# Reading a TetR-family binder interface, mutation by mutation

The target is a TetR-family regulatory protein from Lachnospira, possibly one domain of it.

Target sequence: MELKNIKINEKSEFTRKCIGEAIVILLKSTDFSRLKISDIVKKAGVSRTTFYKYYTTPYSVLKDYLSLMVSEYIVKGENLGQDKFFNYDHIIFSFNFFDRYAEFFLTLADNKLHSVLFEGINEFMINHLKPDKSISMYKLYSYAGALLNSFLKWEENGKKEKVEDIAVTLEGFIN

Starting binder, a 73-residue minibinder: DDDDDDDDEELEDLQYKVYKKARKFYKKSKNFDEGLFREAFKKAKKRFGGYISQENIARIISFAARNLKRELQ

Modelled complex:
Amino acid sequence: MELKNIKINEKSEFTRKCIGEAIVILLKSTDFSRLKISDIVKKAGVSRTTFYKYYTTPYSVLKDYLSLMVSEYIVKGENLGQDKFFNYDHIIFSFNFFDRYAEFFLTLADNKLHSVLFEGINEFMINHLKPDKSISMYKLYSYAGALLNSFLKWEENGKKEKVEDIAVTLEGFIN
Amino acid sequence: DDDDDDDDEELEDLQYKVYKKARKFYKKSKNFDEGLFREAFKKAKKRFGGYISQENIARIISFAARNLKRELQ
Repeated sequence: MELKNIKINEKSEFTRKCIGEAIVILLKSTDFSRLKISDIVKKAGVSRTTFYKYYTTPYSVLKDYLSLMVSEYIVKGENLGQDKFFNYDHIIFSFNFFDRYAEFFLTLADNKLHSVLFEGINEFMINHLKPDKSISMYKLYSYAGALLNSFLKWEENGKKEKVEDIAVTLEGFIN
Repeated sequence: DDDDDDDDEELEDLQYKVYKKARKFYKKSKNFDEGLFREAFKKAKKRFGGYISQENIARIISFAARNLKRELQ
């Protein structure tokens, strides 16, 4: 991770979320290449010193903000069983969970920052799923790609399709 | 330059202290939901342009508290 030895605690999590939320707001009116750290910290309500405590670049903020979402996802998904991660129920949970953060995903897509999303989901697949030894990493990469792309298209198209129908399609494709 | 950074740290600490106090108040509710509370706080910040200042922080918190109270009823 590109984070500088950050201690994880309630205050740190609150502050990091404030900074991530600030960037998402700013990206609605400012190109990513023109983002200034001074504008980010002012919007977030944090000091410049606090920003540099956690981050070196605005890009690293986006990666961290996604990692905070993924951490919450892991905790909230614990009750779905771990032995069938690529199933209907996990796909439903994933779409409903990340729909709460649709503004983030759509803002990144509009700014051509898909790299943040792919880096984050691939890190998740490698580090946190802990799959069976027999499962090819390319199966995990394929699942990640199918899930992310389907989610983004669903959001971009105004969520017209039922998540249940998408989940049936994806489960049949992956399995 | 440096004096501005000290003022920003004071506002940062105030923001967190007030967030924490409001959260503690609403944790007493039977229907408390951490996510709903955080969304109310985020919505309050956004309503005032997303900027945090000593002039608007009390309004941000008051707005968040009112919206959360409605959501918990």

Everything below, structures and gains or losses in binding alike, was computed by a model judging predicted interfaces; nothing was measured.

## Helix 1 against the target's Phe14

Trial 1 was Tyr19→Phe, on helix 1 of the binder, and it was far inferior by the score. The starting design stayed the incumbent. Tyr19 had lain against the target's Phe14, a contact between two aromatic rings. The mutation kept the ring and removed only the hydroxyl, yet the model no longer settled on a docking it trusted. The listed contact doesn't explain so large a drop, since Phe could also lie against Phe14; my inference is that the polar hydroxyl mattered in some way the contacts don't show.

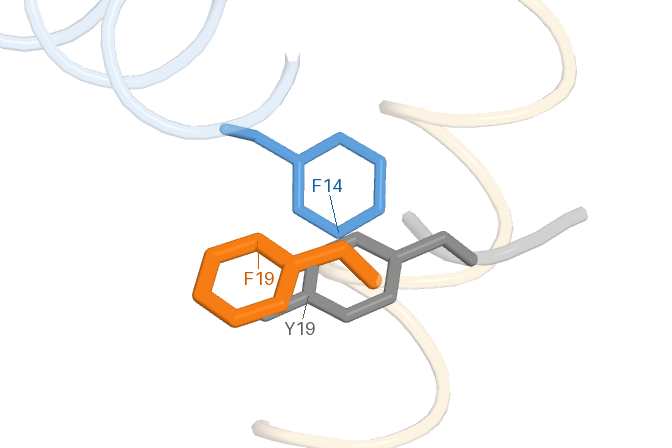
Close-up of Tyr19→Phe, with the old side chain in gray, the new one in orange and the target's Phe14 in blue. Dashes in these pictures mark polar contacts in a single prediction; some don't hold up in repeat predictions, and the text doesn't count them.

Trial 2 combined Asp13→Tyr + Arg23→His + Lys45→Arg, and predicted binding was greatly reduced, so the incumbent was kept. In the incumbent, Asp13 formed a salt bridge with the target's Lys11, and Arg23 formed one with the target's Glu10. Both are on helix 1. Lys45, on helix 2, sat only lightly near the target's Cys18, Glu21, Lys43 and Ala44. The new complex had no dependable placement. Tyr has no charge to offer Lys11, and His is a weaker positive partner than Arg, so losing charge pairing is a likely cause. The three changes came together, though, and none can be blamed alone.

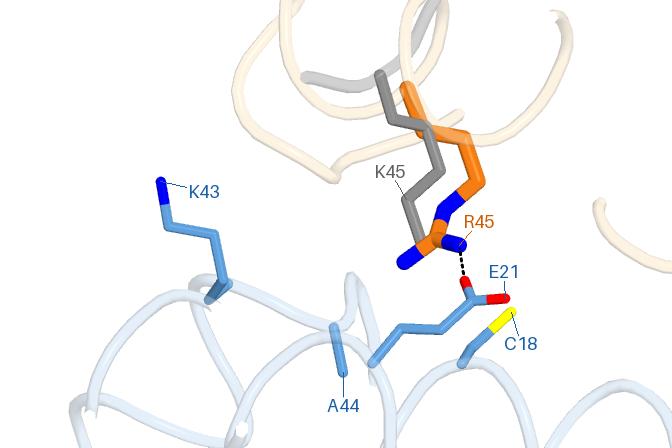
Close-up of Lys45→Arg, with the target's Cys18, Glu21, Lys43 and Ala44.

Trial 3 returned to the first position with Tyr19→His, which came out far behind in the prediction. The incumbent was unchanged. Tyr19 still had its contact with the target's Phe14 before the swap; afterwards the model gave no trustworthy arrangement. His is aromatic too, but its ring is smaller and more polar. Taken with the Phe result, this suggests that a ring alone is not enough here, and that Tyr's pairing of a large ring with a hydroxyl was hard to replace.

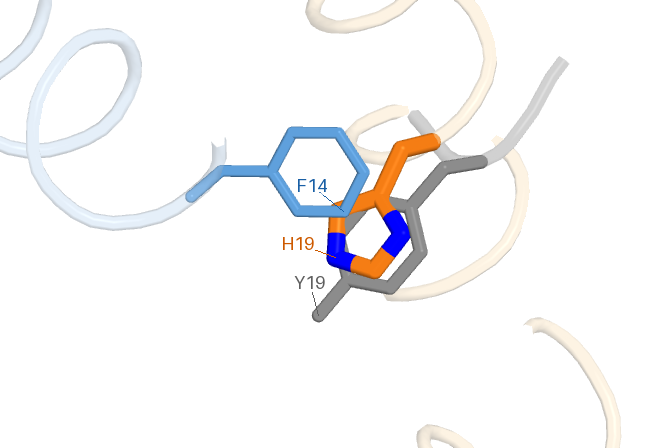
Close-up of Tyr19→His, with the target's Phe14.

## The start of helix 1, and residues away from the target

Trial 4 combined Asp5→Glu + Phe63→Tyr + Asn67→Phe, and it was superior by the score, so all three mutations were carried forward. Asp5, near the start of helix 1, had made only slight contact with the target's Ser47, Arg48 and Thr49. As Glu, it hydrogen-bonded to Ser47 and Thr49, and also to the backbone of Thr49. The extra length of Glu probably let its acid group reach them. Residues 63 and 67, on helix 3, had no steady target contact before or after. Elsewhere, Leu11 now lay against the target's Gly45 and Lys45 gained a salt bridge with its Glu21. The Glu5 contacts are suggestive, but the trial can't separate the three contributions.

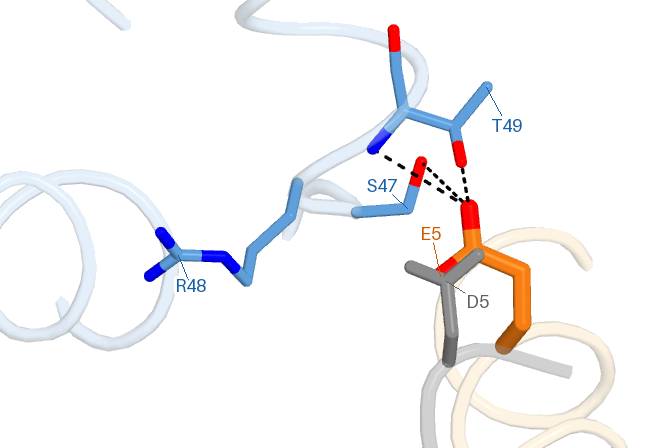
Close-up of Asp5→Glu, with the target's Ser47, Arg48 and Thr49.

Trial 5 added Tyr16→Phe + Lys30→Gly + Ile57→Glu to the new incumbent and was far inferior by the score. None of the three was kept. Tyr16, on helix 1, had been in contact with the target's Glu10, Lys11 and Phe14. Lys30, in a loop, and Ile57, on helix 3, had no steady contact with the target. The modelled docking became unreliable. Losing Tyr16's hydroxyl beside charged residues may have hurt, but Gly can loosen a loop and Glu puts a charge where a hydrophobic residue was, so the cause stays open.

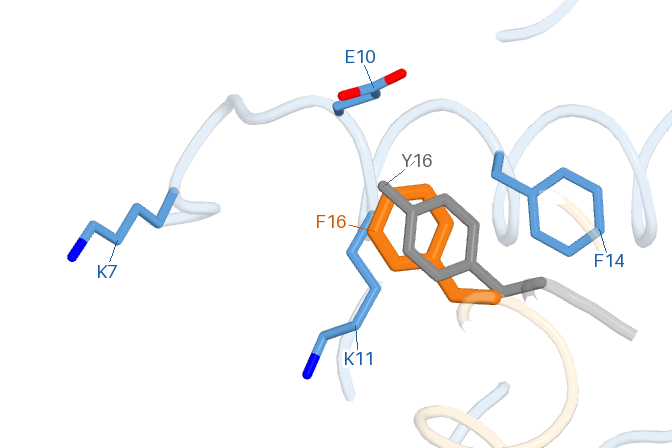
Close-up of Tyr16→Phe, with the target's Lys7, Glu10, Lys11 and Phe14.

Trial 6 was Gln54→Asp, in the loop before helix 3, and predicted binding was greatly reduced. The incumbent stood. Neither Gln54 nor Asp54 had a steady contact with the target. The one recorded loss was nearby, where the binder's Tyr51 no longer lay against the target's Ala44. That seems too little to account for the size of the drop. The new negative charge may have disturbed the binder itself, but the contacts can't confirm it.

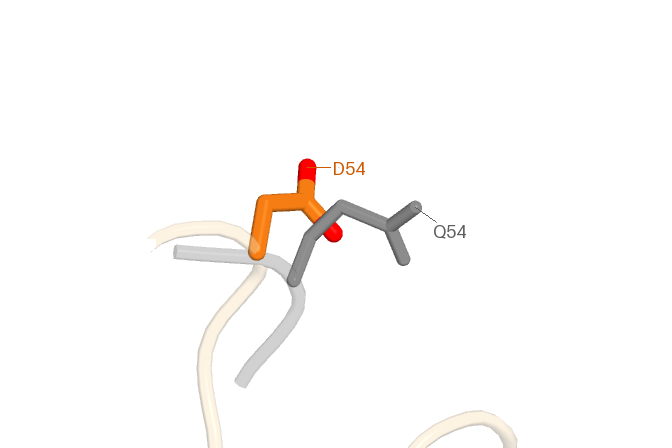
Close-up of Gln54→Asp, where no target residue is close enough to be drawn.

Trial 7 was Asp8→Ala, on helix 1, and it came out ahead in the prediction, becoming part of the incumbent. Asp8 had touched the target's Ser47, and Ala8 touched the same residue. Since the contact survived without the acid group, the likely reading is that the negative charge had been doing nothing useful at this spot, and that a small, uncharged side chain suited it better.

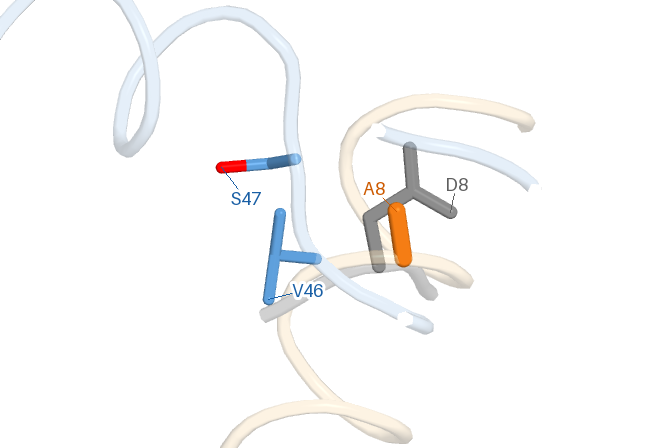
Close-up of Asp8→Ala, with the target's Val46 and Ser47.

## The loop glycine and the middle of helix 1

Trial 8 was Gly50→Asn, in the loop after helix 2, and it was far inferior by the score, leaving the incumbent in place. Gly50 had come only lightly near the target's Ile25 and Lys43. With Asn there, no believable pose emerged. Gly has no side chain and allows backbone shapes that other residues resist, so either the added bulk or the lost flexibility could be responsible.

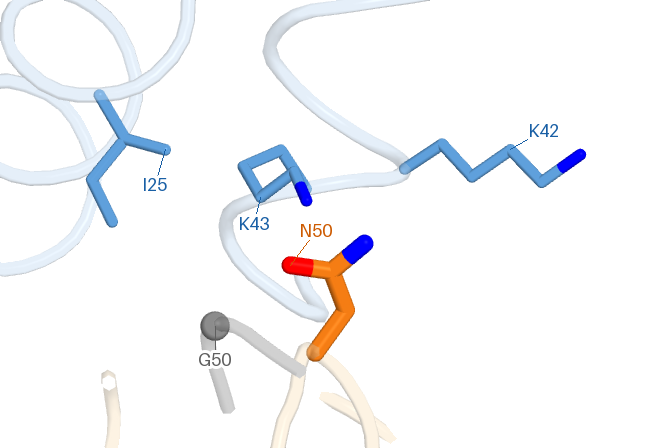
Close-up of Gly50→Asn, laid onto the earlier design's pose, with the target's Ile25, Lys42 and Lys43.

Trial 9 was Tyr16→Arg, and predicted binding fell by a large margin; the incumbent kept its Tyr. That residue had rested against the target's Lys11 and Phe14. Arg gave up the aromatic ring and brought a positive charge towards Lys11, which is positive itself. Repulsion there is a reasonable inference, although the model's failure to find a firm docking means no new contacts can be read.

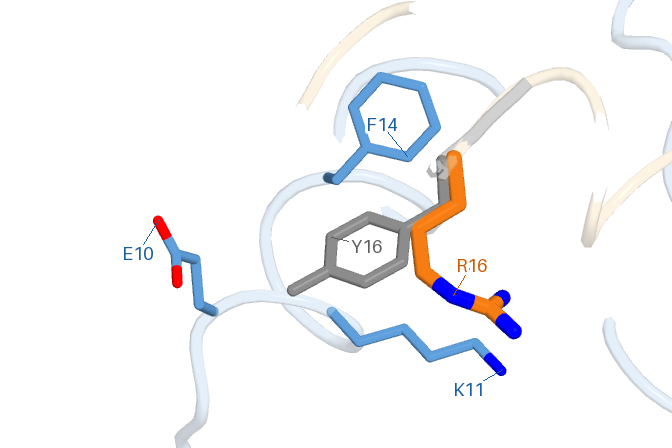
Close-up of Tyr16→Arg, laid onto the earlier design's pose, with the target's Glu10, Lys11 and Phe14.

Trial 10 was Glu12→Arg, also on helix 1, and it came out far behind in the prediction. The incumbent was retained. Glu12 had been one of the busiest residues in the interface: it lay against the target's Val46 and Thr50, hydrogen-bonded to the side chains of Ser47 and Thr50, and hydrogen-bonded to the backbone of Ser47. Arg is longer and reverses the charge, so it probably could not reproduce that set of bonds. The modelled complex lost its definition altogether.

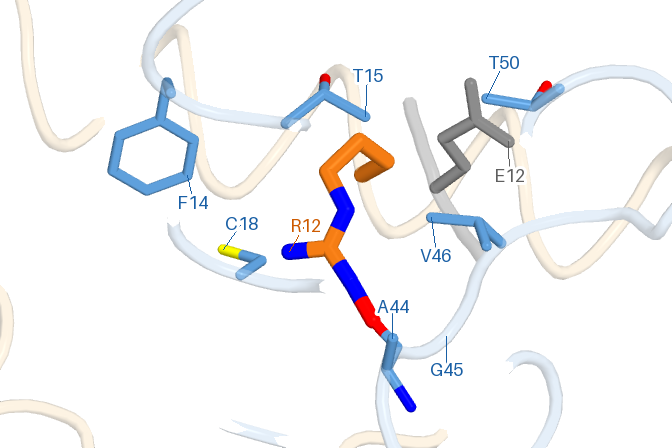
Close-up of Glu12→Arg, with the target's Phe14, Thr15, Cys18, Ala44, Gly45, Val46 and Thr50.

## Helix 2 and the loops at its ends

Trial 11 combined Arg38→Asp + Lys45→Arg + Gly49→Asp, and predicted binding was essentially unchanged. The incumbent was kept. Arg38, on helix 2, had bridged to the target's Glu21 while lying against Lys17, a residue of like charge. Lys45 had also bridged to Glu21, and Gly49 had come close to Lys43. All three positions lost steady target contact, because the binder was placed differently. The new pose presumably made up for the lost contacts, so the result says little about each residue in the original arrangement.

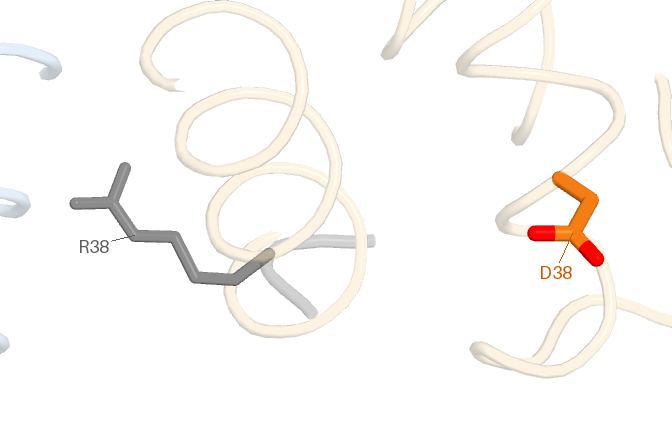
Close-up of Arg38→Asp, with the old binder laid onto the new pose and no target residue close enough to be drawn.

Trial 12 combined Leu36→Glu + Lys42→Asn + Gly50→Tyr and was inferior by the score, so the incumbent stayed. Leu36 had lain against the target's Arg100 and Lys42 against its Glu21, both from helix 2, while Gly50 had come near Ile25 and Lys43. Again the pose shifted, and none of the three new residues held a steady contact. Asn removed a positive charge that had sat beside Glu21, which may have contributed, but the mutations can't be told apart.

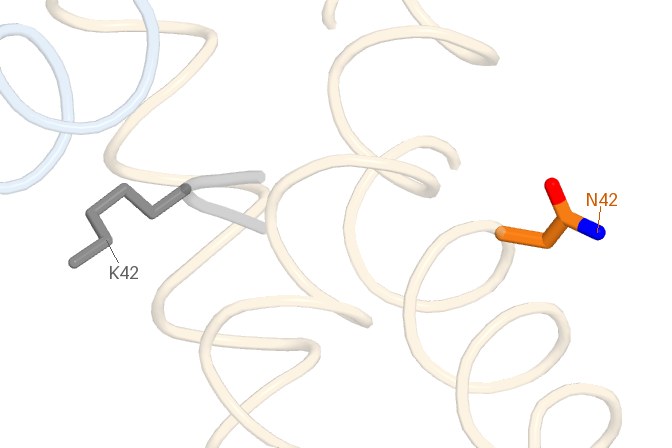
Close-up of Lys42→Asn, with the old binder laid onto the new pose and no target residue close enough to be drawn.

Trial 13 combined Asp33→Pro + Arg38→Lys + Tyr51→Pro, and predicted binding was greatly reduced. The incumbent remained. Asp33, in the loop before helix 2, had formed a salt bridge with the target's Arg100. Arg38 had its bridge to Glu21, and Tyr51, in the loop after helix 2, lay against Ala44 and Gly45. Lys preserves the positive charge, whereas the two prolines removed an acid and an aromatic ring and stiffened the backbone. The prolines look like the likelier problem, though the trial doesn't isolate them.

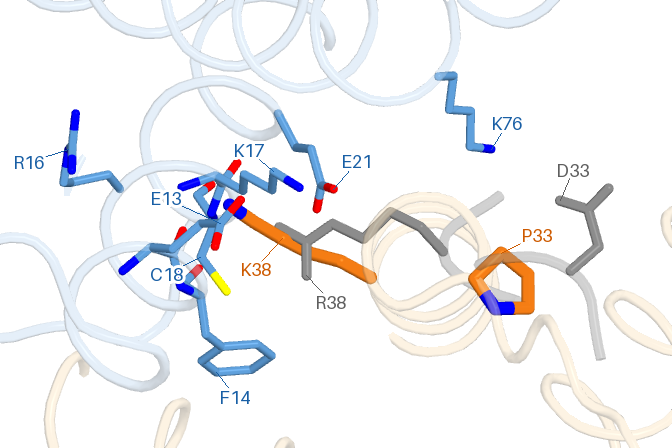
Close-up of Arg38→Lys and Asp33→Pro, laid onto the earlier design's pose, with the target's Glu13, Phe14, Arg16, Lys17, Cys18, Glu21 and Lys76.

## Helix 1 and the loop before helix 2

Trial 14 was Glu9→Met, and it was superior by the score, so Met9 joined the incumbent. Glu9 had only grazed the target's Ser47 and Thr49, and Met9 did little more than graze Ser47. The visible gains were in its neighbours: Glu12 now touched Thr15 and made a backbone-to-backbone hydrogen bond with Gly45, and Tyr16 hydrogen-bonded to Glu10. Leu11 and Lys42 each lost a contact. Removing a charge with no partner may have helped helix 1 settle, but Met's own contacts don't explain the gain.

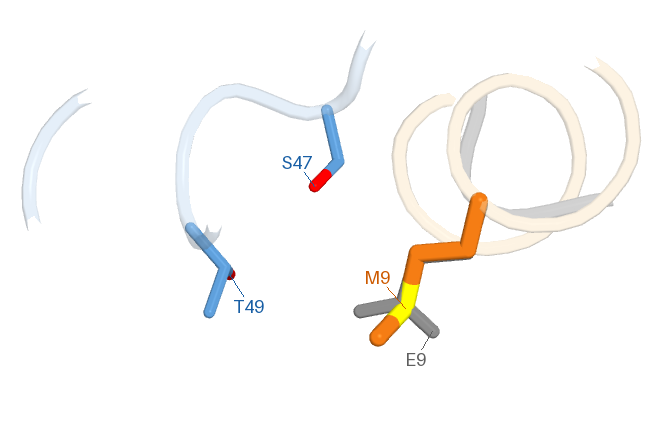
Close-up of Glu9→Met, with the target's Ser47 and Thr49.

Trial 15 was Phe32→Ala, in the loop before helix 2, and it came out far behind in the prediction. The incumbent kept its Phe. Neither residue had a steady target contact. The newly gained contacts of Glu12 and Tyr16 disappeared, while Lys42 and Lys46 picked up contacts with the target's Glu21 and Glu103. Phe32 may have supported the binder's own hydrophobic packing, which Ala is too small to do; the target contacts alone don't settle it.

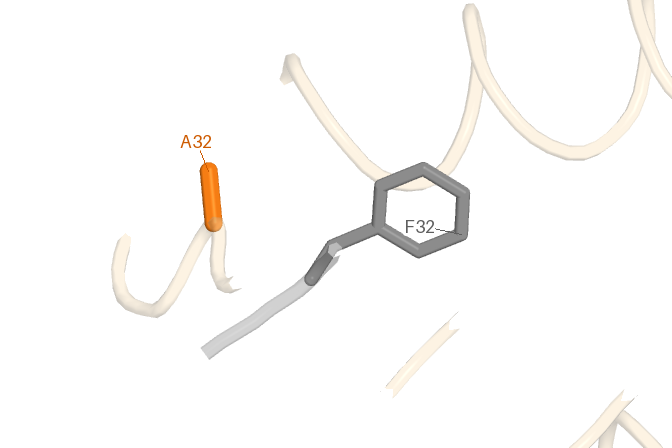
Close-up of Phe32→Ala, where no target residue is close enough to be drawn.

Trial 16 was Tyr19→Asp, and it was far inferior by the score, so the incumbent was unchanged. Tyr19 had still been lying against the target's Phe14. Asp has neither ring nor hydroxyl, and a small charged group is a poor partner for a hydrophobic ring. The model found no docking it could stand behind, in line with the other two replacements tried here.

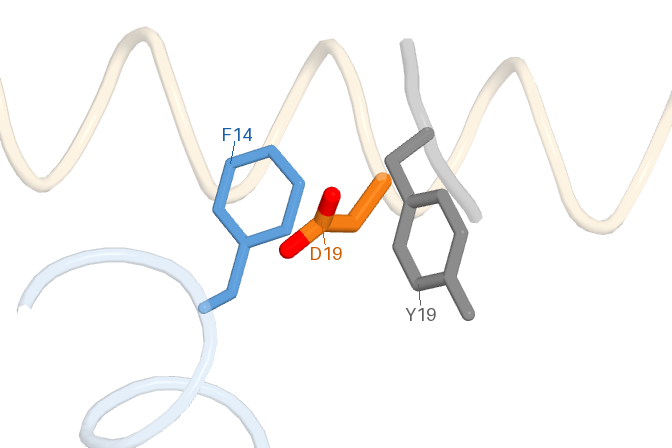
Close-up of Tyr19→Asp, laid onto the earlier design's pose, with the target's Phe14.

## The best design and what this surface favors

The best design was the incumbent after Trial 14, carrying Asp5→Glu, Asp8→Ala, Glu9→Met, Phe63→Tyr and Asn67→Phe. It was far superior to the start by the score, with a confidently predicted interface.

Final binder: DDDDEDDAMELEDLQYKVYKKARKFYKKSKNFDEGLFREAFKKAKKRFGGYISQENIARIISYAARFLKRELQ

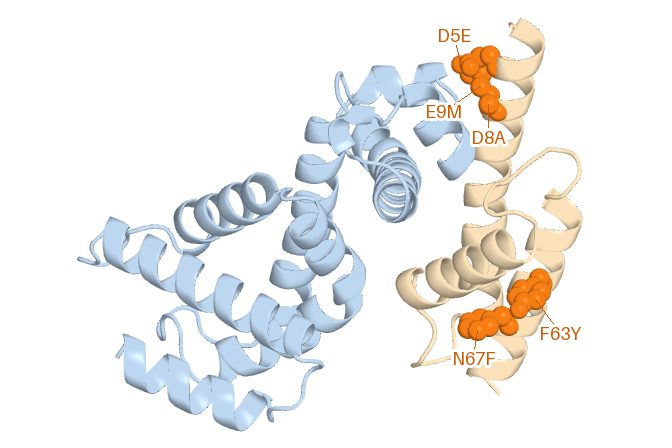
The whole final complex, with the target in pale blue, the binder in pale orange and the side chains that differ from the start as orange spheres.

The predictions favor a binder whose helix 1 carries most of the interface. At position 19, keep Tyr against the target's Phe14: Phe, His and Asp were each far worse on their own. Tyr also looks best at 16, beside Glu10, Lys11 and Phe14. Arg failed there alone, while the evidence against Phe is shared with two other mutations.

Towards the target's Gly45–Thr50 stretch, position 12 wants an acid that can hydrogen-bond, and reversing its charge is to be avoided. Glu at 5 appears to help through Ser47, Arg48 and Thr49, though it arrived with two helix 3 changes. Not every acid nearby was useful: small, uncharged Ala was favored at 8 and uncharged Met at 9.

Opposite charges suit Asp13 with Lys11 and Arg23 with Glu10, but those were only tested together. On helix 2, Arg38 bridges to Glu21 in the final model, yet the trials there were mixed and never isolated it, so treat that position as open.

Finally, leave Gly at 50, and be wary of changing Phe32 or Gln54. Neither of those two holds the target steadily, yet altering either cost a great deal in the prediction.